The binder, an antibody Fv, covered a compact, largely helical patch on a helix-turn-helix domain-containing protein from Lactobacillaceae. This surface offered a pair of arginines, a tyrosine and a run of mostly small or polar side chains, with short loops alongside.

Target sequence: MSDLGNKKIMAENIQRLMDSHGISRRKLATDLGFSYTTLSAWLQGETYPRIDKIEMMANYFGVSKADLVERPHKENKVAETIAAHIDDDTPEEERQQIINFIENLKKARK

Starting design: VH: QVQLQQSGTELKKPGASVKISCKATGYTFTDYLIEWIKQRPGHGLEWIGEIYPGDGSTNYNENFKGKATFTANTSSNTVYMQLSSLTSEDSAVYYCARGTDDIAADYWGQGTLVTVSA VL: DIVMTQSQKFMSTSVGDRVSVTCKASQNVRKFLAWYQEKPGQSPKTLIYSATTRFSGVPDRFTGSASGTDFTLTITNVQSEDLAEYFCQQHRKYPYTFGGGTKLEIK

The predicted pose of the binder on its target:
Amino acid sequence: MSDLGNKKIMAENIQRLMDSHGISRRKLATDLGFSYTTLSAWLQGETYPRIDKIEMMANYFGVSKADLVERPHKENKVAETIAAHIDDDTPEEERQQIINFIENLKKARK
Amino acid sequence: QVQLQQSGTELKKPGASVKISCKATGYTFTDYLIEWIKQRPGHGLEWIGEIYPGDGSTNYNENFKGKATFTANTSSNTVYMQLSSLTSEDSAVYYCARGTDDIAADYWGQGTLVTVSA
Amino acid sequence: DIVMTQSQKFMSTSVGDRVSVTCKASQNVRKFLAWYQEKPGQSPKTLIYSATTRFSGVPDRFTGSASGTDFTLTITNVQSEDLAEYFCQQHRKYPYTFGGGTKLEIK
Repeated sequence: MSDLGNKKIMAENIQRLMDSHGISRRKLATDLGFSYTTLSAWLQGETYPRIDKIEMMANYFGVSKADLVERPHKENKVAETIAAHIDDDTPEEERQQIINFIENLKKARK
Repeated sequence: QVQLQQSGTELKKPGASVKISCKATGYTFTDYLIEWIKQRPGHGLEWIGEIYPGDGSTNYNENFKGKATFTANTSSNTVYMQLSSLTSEDSAVYYCARGTDDIAADYWGQGTLVTVSA
Repeated sequence: DIVMTQSQKFMSTSVGDRVSVTCKASQNVRKFLAWYQEKPGQSPKTLIYSATTRFSGVPDRFTGSASGTDFTLTITNVQSEDLAEYFCQQHRKYPYTFGGGTKLEIK
């Protein structure tokens, strides 16, 4: 409830997703057809994007609209950090070891 | 090497308008912001706004909305700032500067003196 | 608007000294802080960007530092050519704003 329409939360989420995907402000604006200075205002928490822009960014980053509009869940931050460190060349055995490690951490948390 | 070359000194009467040019060389014009800054003696530096020539988008300091207008000509690698309805308060040196999302201003033009007097 | 305060309008020093110019932001500006040098009769030149990173060609005697919203430009081994006015600027949020400037005089 208190997170919806929060300009600061939206700005932080957009910046976090850009950082984790290695996407510059210029590239995001170009790829999605956003005005550069409009994107700058969103990232500064000065203005809030309309719902169609939120959906475009969610699709671009491969996340839900909730991941943009709401305060990040702690487990989501971990998964995004790990995904940013895995590349397409990572061997299948290493990928499975990483998945197993994550699952074990989740189980130990309970 | 990056250069921003501004147009020359302007002497204007109150109520007139002026258009200052800022020609960019030495880099890909459409990849960088152009910032505009006003300097009056004793008043320091004041940010007027910025333009991104890559898409023509702008942001203006509220204090300059209706006063300043930015345009870009990508064929000549030139940004323009028009100041309308000049008053003595508009007498200043005006700078253009190149910017990115990480660097507000890296290279500065030489400045353009505008003097408004009756 | 974010107010940038340079509390010292004038500072006087001697060649070889160490001097620190301070700048305080009214809100958190993260790394989006720059320092500029304006020598008499010249346009501003960029000294520091991202609060602490020296711009290309700037001597290593110029150092930027930050603690929260307090920013400092330190000049070691001051030279006669450092006679200038020094400005900070935040570009974290529109409208971007400058400090009032600090004029450094060399005895």

HC and LC mark the binder's heavy and light chains, numbered sequentially along each sequence rather than by an antibody scheme. At the start, the HC loops met target Arg25, Arg26 and Ser35 through Thr37, while CDR-L3 lay over target Ser40, Ala41 and Gln44. All that is said here about binding rests on prediction, with structures and outcomes alike computed rather than measured. Each design was made from, and compared with, the best one so far, called the baseline.

## Design 1: HC Ser57Asp and LC Arg92Asn

Together, HC Ser57Asp and LC Arg92Asn scored far below the baseline. HC Ser57, in CDR-H2, had hydrogen-bonded to target Ser35 and Thr37 and packed against the latter, whereas LC Arg92, in CDR-L3, only grazed target Leu43 and Gln44. The variant could not be placed reliably. A carboxylate may suit a serine's snug polar site poorly, but the two effects could not be separated.

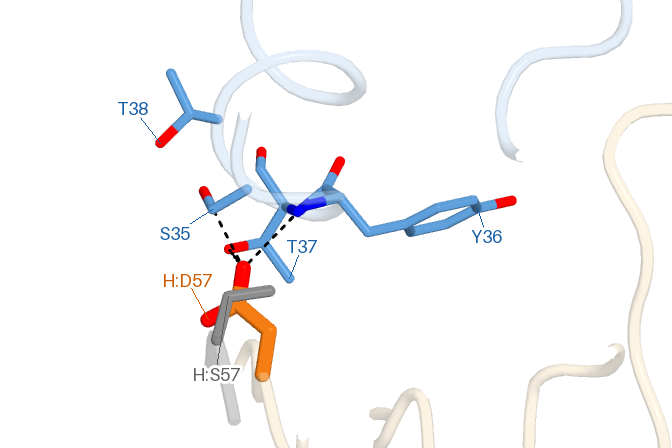
HC Ser57Asp beside target Ser35, Tyr36, Thr37 and Thr38, with the old side chain gray, the new one orange and target residues blue. Here and below, any dashes link polar atoms that lie close in one sampled model; the text goes by what most predictions agree on, which may be fewer bonds.

## Design 2: LC Tyr94Asp

LC Tyr94Asp was computed to be unfavorable. This CDR-L3 tyrosine had rested on target Ser40, Ala41 and Gln44, with its own backbone hydrogen-bonded to Gln44. No dependable model emerged for the aspartate, which was probably too short and too polar to cover that stretch of helix as the ring had.

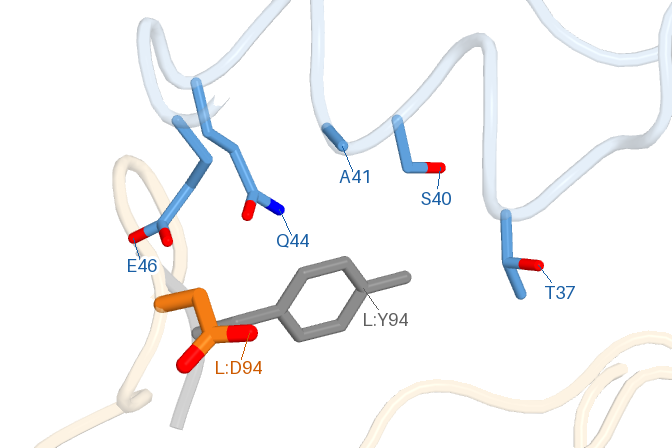
LC Tyr94Asp with target Thr37, Ser40, Ala41, Gln44 and Glu46.

## Design 3: HC Tyr52Asp

HC Tyr52Asp brought a large predicted loss. The binder's tyrosine, in CDR-H2, had packed against target Tyr36, and with aspartate the binding position became uncertain. The likely cost was trading a broad aromatic contact for a small charged group that prefers water.

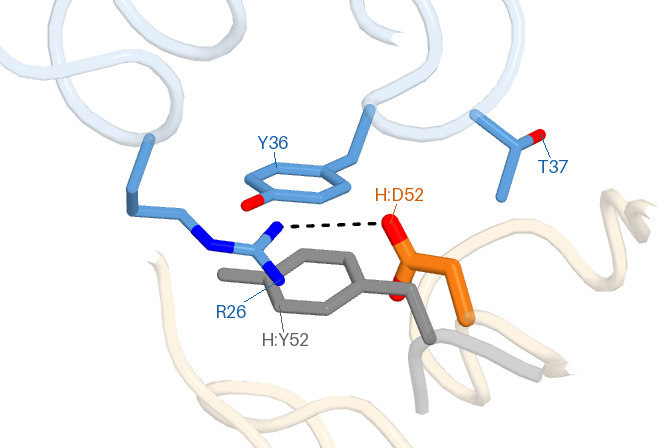
HC Tyr52Asp with target Arg26, Tyr36 and Thr37.

## Design 4: HC Asp55Ala and HC Thr100Pro

The pairing of HC Asp55Ala with HC Thr100Pro was predicted to be very damaging. HC Asp55 had hydrogen-bonded to the backbone of target Tyr36, a residue that HC Thr100 in CDR-H3 merely brushed. Alanine's side chain cannot make that bond, and proline can constrain a loop's shape. Either could have mattered, and the modelled complex was too uncertain to say.

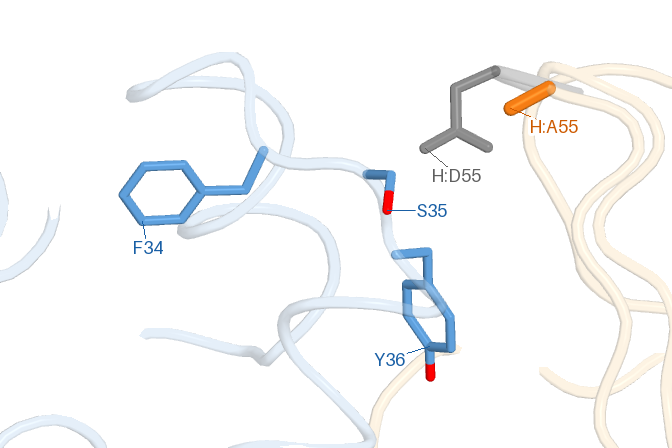
HC Asp55Ala near target Phe34, Ser35 and Tyr36.

## Design 5: HC Tyr52Arg and HC Thr58Asp

HC Tyr52Arg with HC Thr58Asp was computed to be strongly unfavorable, and gave no trustworthy arrangement. The mutations removed the ring lying against target Tyr36 and altered the residue whose backbone bonded to target Thr37. A backbone bond can survive a side-chain swap, so the lost ring was the more natural suspect, though it was not isolated here.

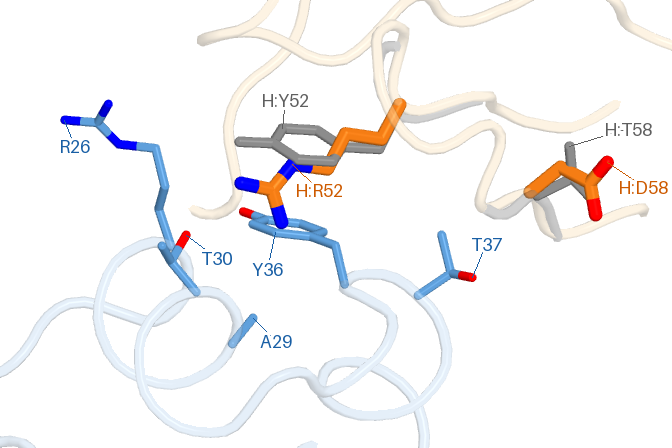
HC Tyr52Arg and HC Thr58Asp laid onto the earlier design's pose, with target Arg26, Tyr36 and Thr37 among the residues drawn.

## Design 6: HC Thr100Asp

HC Thr100Asp was predicted to be tolerated, scoring about level with the baseline. Aspartate, like threonine, made only glancing contact with target Tyr36, so there was apparently little to gain or lose. The baseline remained the starting design.

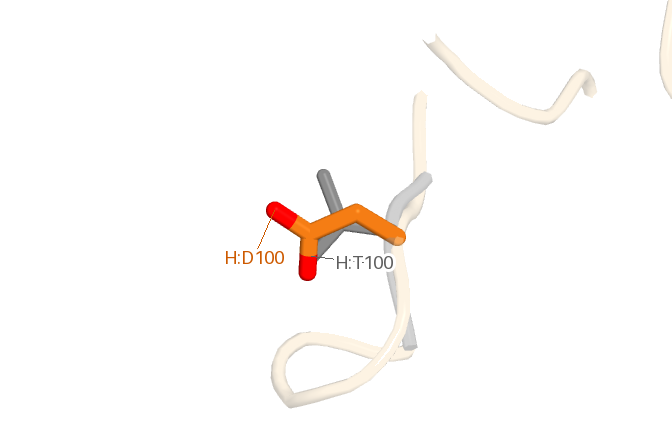
HC Thr100Asp, with no target residue close enough to be drawn.

## Design 7: HC Tyr52Asp and LC Lys93Gly

Combining HC Tyr52Asp with LC Lys93Gly produced a steep predicted loss and no reliable placement. The packing ring beside target Tyr36 was again removed, along with a CDR-L3 lysine that scarcely reached target Gln44. HC Tyr52Asp had been enough for a large loss in design 3, so little could be learned about the glycine.

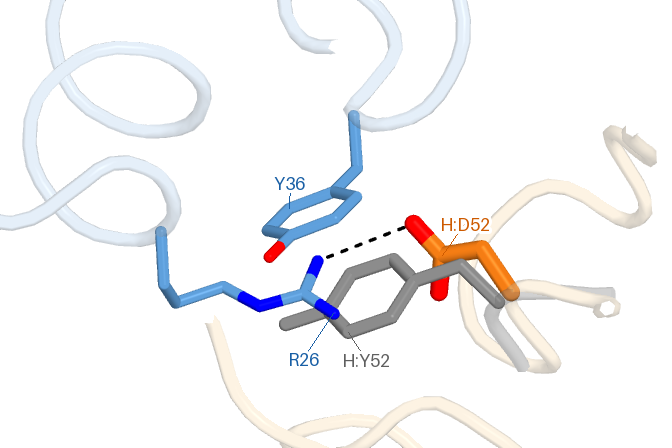
HC Tyr52Asp next to target Arg26 and Tyr36.

## Design 8: HC Asp55Ser and HC Ser57Val

HC Asp55Ser and HC Ser57Val jointly scored well below the baseline. The original residues had formed hydrogen bonds along target Ser35, Tyr36 and Thr37. Serine has less reach than aspartate, and valine has no hydroxyl, so the pair plausibly weakened this network. Without a credible model, neither could be singled out.

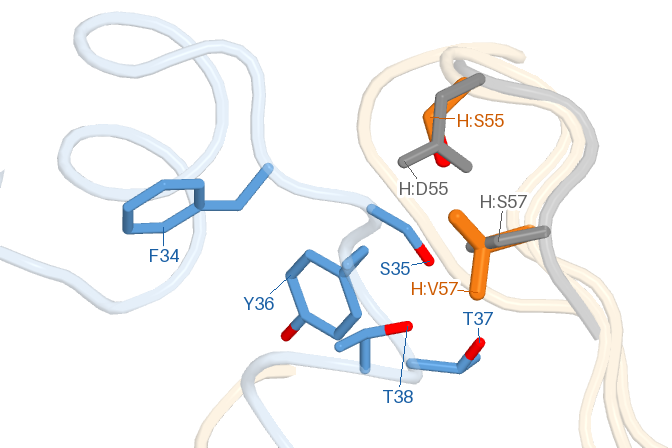
HC Ser57Val and HC Asp55Ser laid onto the earlier design's pose, with target Phe34 through Thr38.

## Design 9: HC Asp31Gln and LC Arg30Lys

HC Asp31Gln with LC Arg30Lys was computed to be favorable. In CDR-H1, glutamine kept the aspartate's packing on target Arg26 but gave up its salt bridge. At LC position 30, in CDR-L1, neither arginine nor lysine touched the target consistently. The contacts did not explain the gain. Both mutations entered the new baseline.

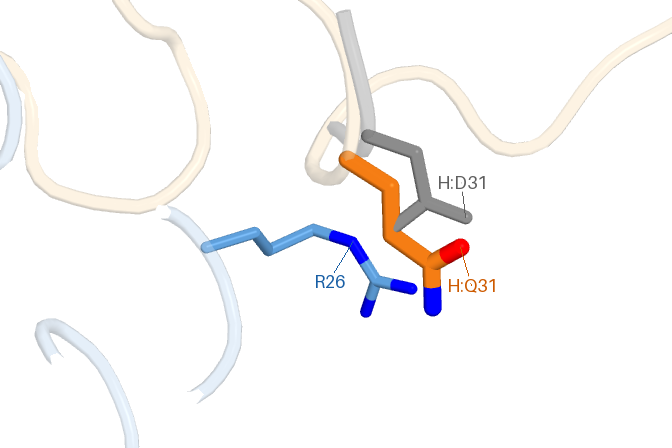
HC Asp31Gln beside target Arg26.

## Design 10: HC Ser57Asn

HC Ser57Asn was predicted to be highly damaging. In the baseline, the serine packed on target Thr37 and hydrogen-bonded to it, including to its backbone. Asparagine can also form hydrogen bonds, yet this variant had no convincing binding position. Together with the aspartate and valine variants, this suggested a site that needs a small hydroxyl, with polarity alone insufficient.

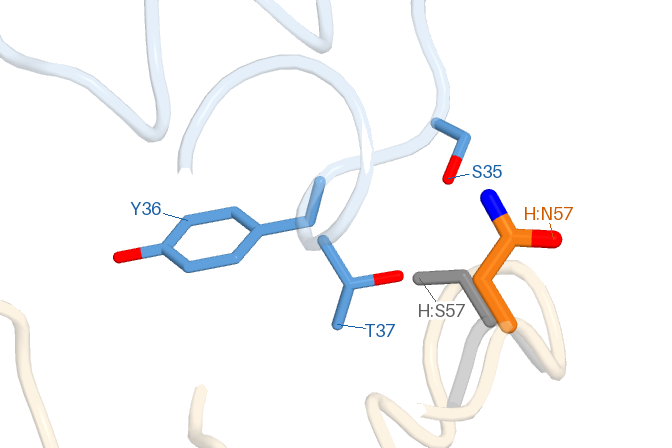
HC Ser57Asn laid onto the earlier design's pose, near target Ser35, Tyr36 and Thr37.

## Design 11: HC Asp101Glu

HC Asp101Glu gave a large predicted gain. The CDR-H3 aspartate had only packed against target Arg25. Glutamate kept that packing and added a hydrogen bond to the arginine's backbone. Since the charge was unchanged, the benefit probably came from the extra methylene bringing the carboxylate within reach. This design became the baseline.

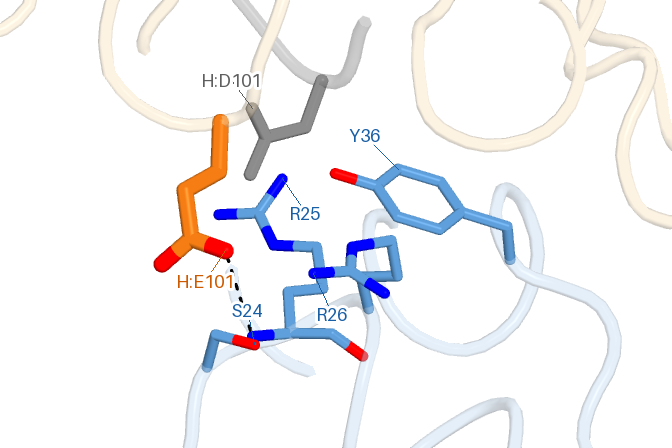
HC Asp101Glu with target Ser24, Arg25, Arg26 and Tyr36.

## Design 12: HC Gln31Asp and LC Lys93Asn

HC Gln31Asp, a reversion, together with LC Lys93Asn was predicted to be advantageous. The aspartate restored the salt bridge to target Arg26. The LC lysine had by now been packing on target Gln44, and asparagine instead hydrogen-bonded to that residue's backbone and to target Glu46, as suits an amide that can both donate and accept. Both sites gained polar contacts, so neither could take sole credit. Both mutations were carried forward.

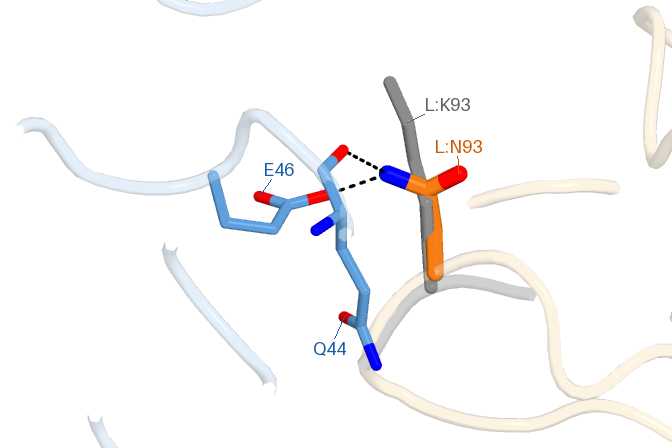
LC Lys93Asn with target Gln44 and Glu46.

## Design 13: LC Arg92Leu

LC Arg92Leu was computed to be markedly unfavorable. Though peripheral at the start, the arginine in this baseline hydrogen-bonded to the backbone of target Leu43 and packed on Gln44. Leucine lost the bond and hardly met Gln44. A long hydrogen-bond donor seemed to fit here, which would also be consistent with the shorter asparagine in design 1.

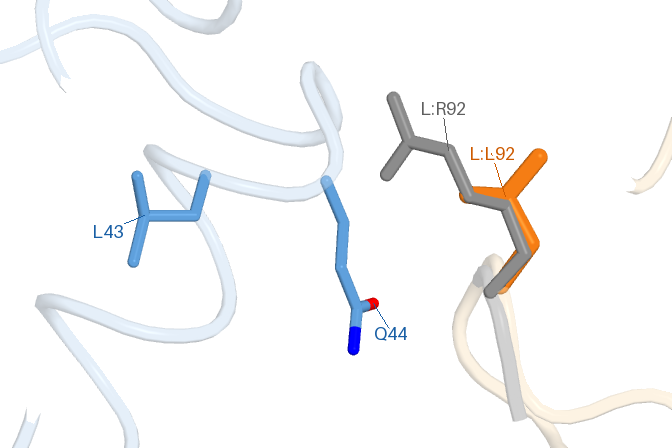
LC Arg92Leu beside target Leu43 and Gln44.

## Design 14: HC Tyr52Val

HC Tyr52Val scored far below the baseline. Valine still packed on target Tyr36, but HC Asp31 lost its packing on target Arg26, and HC Ser57 lost a bond it had acquired to the Tyr36 backbone. Given the aspartate and arginine variants as well, the ring's size and shape probably helped seat the neighboring contacts, which a small hydrophobic group could not do.

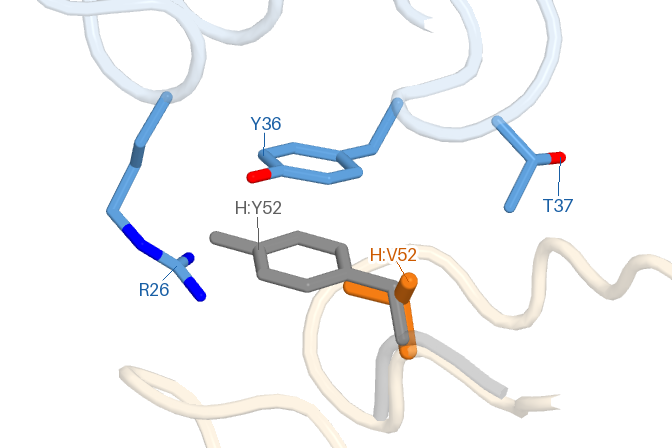
HC Tyr52Val with target Arg26, Tyr36 and Thr37.

## Design 15: HC Thr58Leu and LC Tyr94Lys

A heavy predicted loss followed HC Thr58Leu with LC Tyr94Lys, and the complex could not be modelled with confidence. HC Thr58 had bonded through its backbone to target Thr37, while LC Tyr94 had covered target Ser40, Ala41 and Gln44. Design 2 made the missing ring a plausible cause, although the leucine may also have contributed.

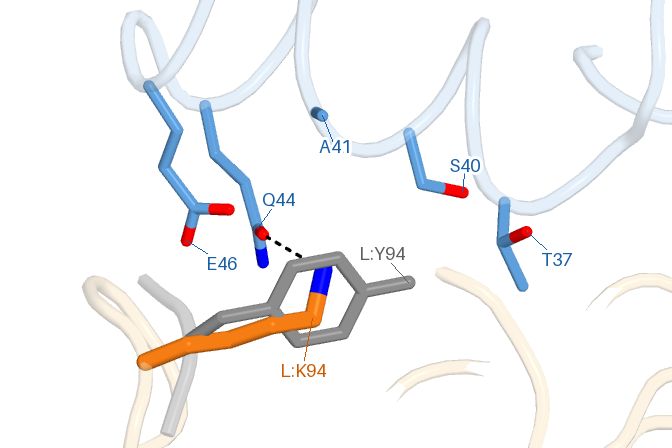
LC Tyr94Lys near target Thr37, Ser40, Ala41, Gln44 and Glu46.

## What the target wants

The best overall was design 12, which scored far above the start and had a confidently predicted interface. Its net mutations were HC Asp101Glu, LC Arg30Lys and LC Lys93Asn.

Final design: VH: QVQLQQSGTELKKPGASVKISCKATGYTFTDYLIEWIKQRPGHGLEWIGEIYPGDGSTNYNENFKGKATFTANTSSNTVYMQLSSLTSEDSAVYYCARGTEDIAADYWGQGTLVTVSA VL: DIVMTQSQKFMSTSVGDRVSVTCKASQNVKKFLAWYQEKPGQSPKTLIYSATTRFSGVPDRFTGSASGTDFTLTITNVQSEDLAEYFCQQHRNYPYTFGGGTKLEIK

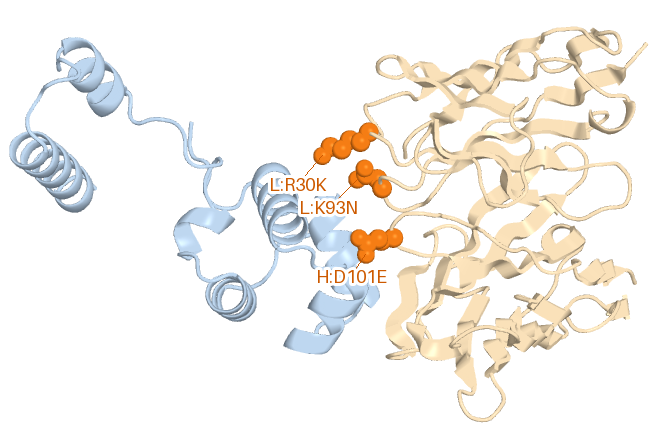
The whole final complex, with the target pale blue, the binder pale orange and side chains that differ from the start as orange spheres.

The predictions favored aromatic cover in two places: HC Tyr52 against target Tyr36, and LC Tyr94 over target Ser40, Ala41 and Gln44. They also favored a small hydroxyl at HC Ser57, against target Thr37. HC Leu33, Asp55, Thr58 and Asn59 and LC Tyr96 added contacts, but none was mutated alone.

Around this core, the models favored polar side chains able to reach the target's backbone. The clearest cases were HC Glu101 at target Arg25 and LC Arg92 at target Leu43. LC Asn93 at target Gln44 and Glu46, and HC Asp31 at target Arg26, were supported only as a pair, and the role of LC Lys30 remained unexplained. HC position 100 tolerated aspartate. On these predictions, the changes to avoid are shrinking or charging either key tyrosine, enlarging HC Ser57, and replacing LC Arg92 with a shorter, nonpolar side chain.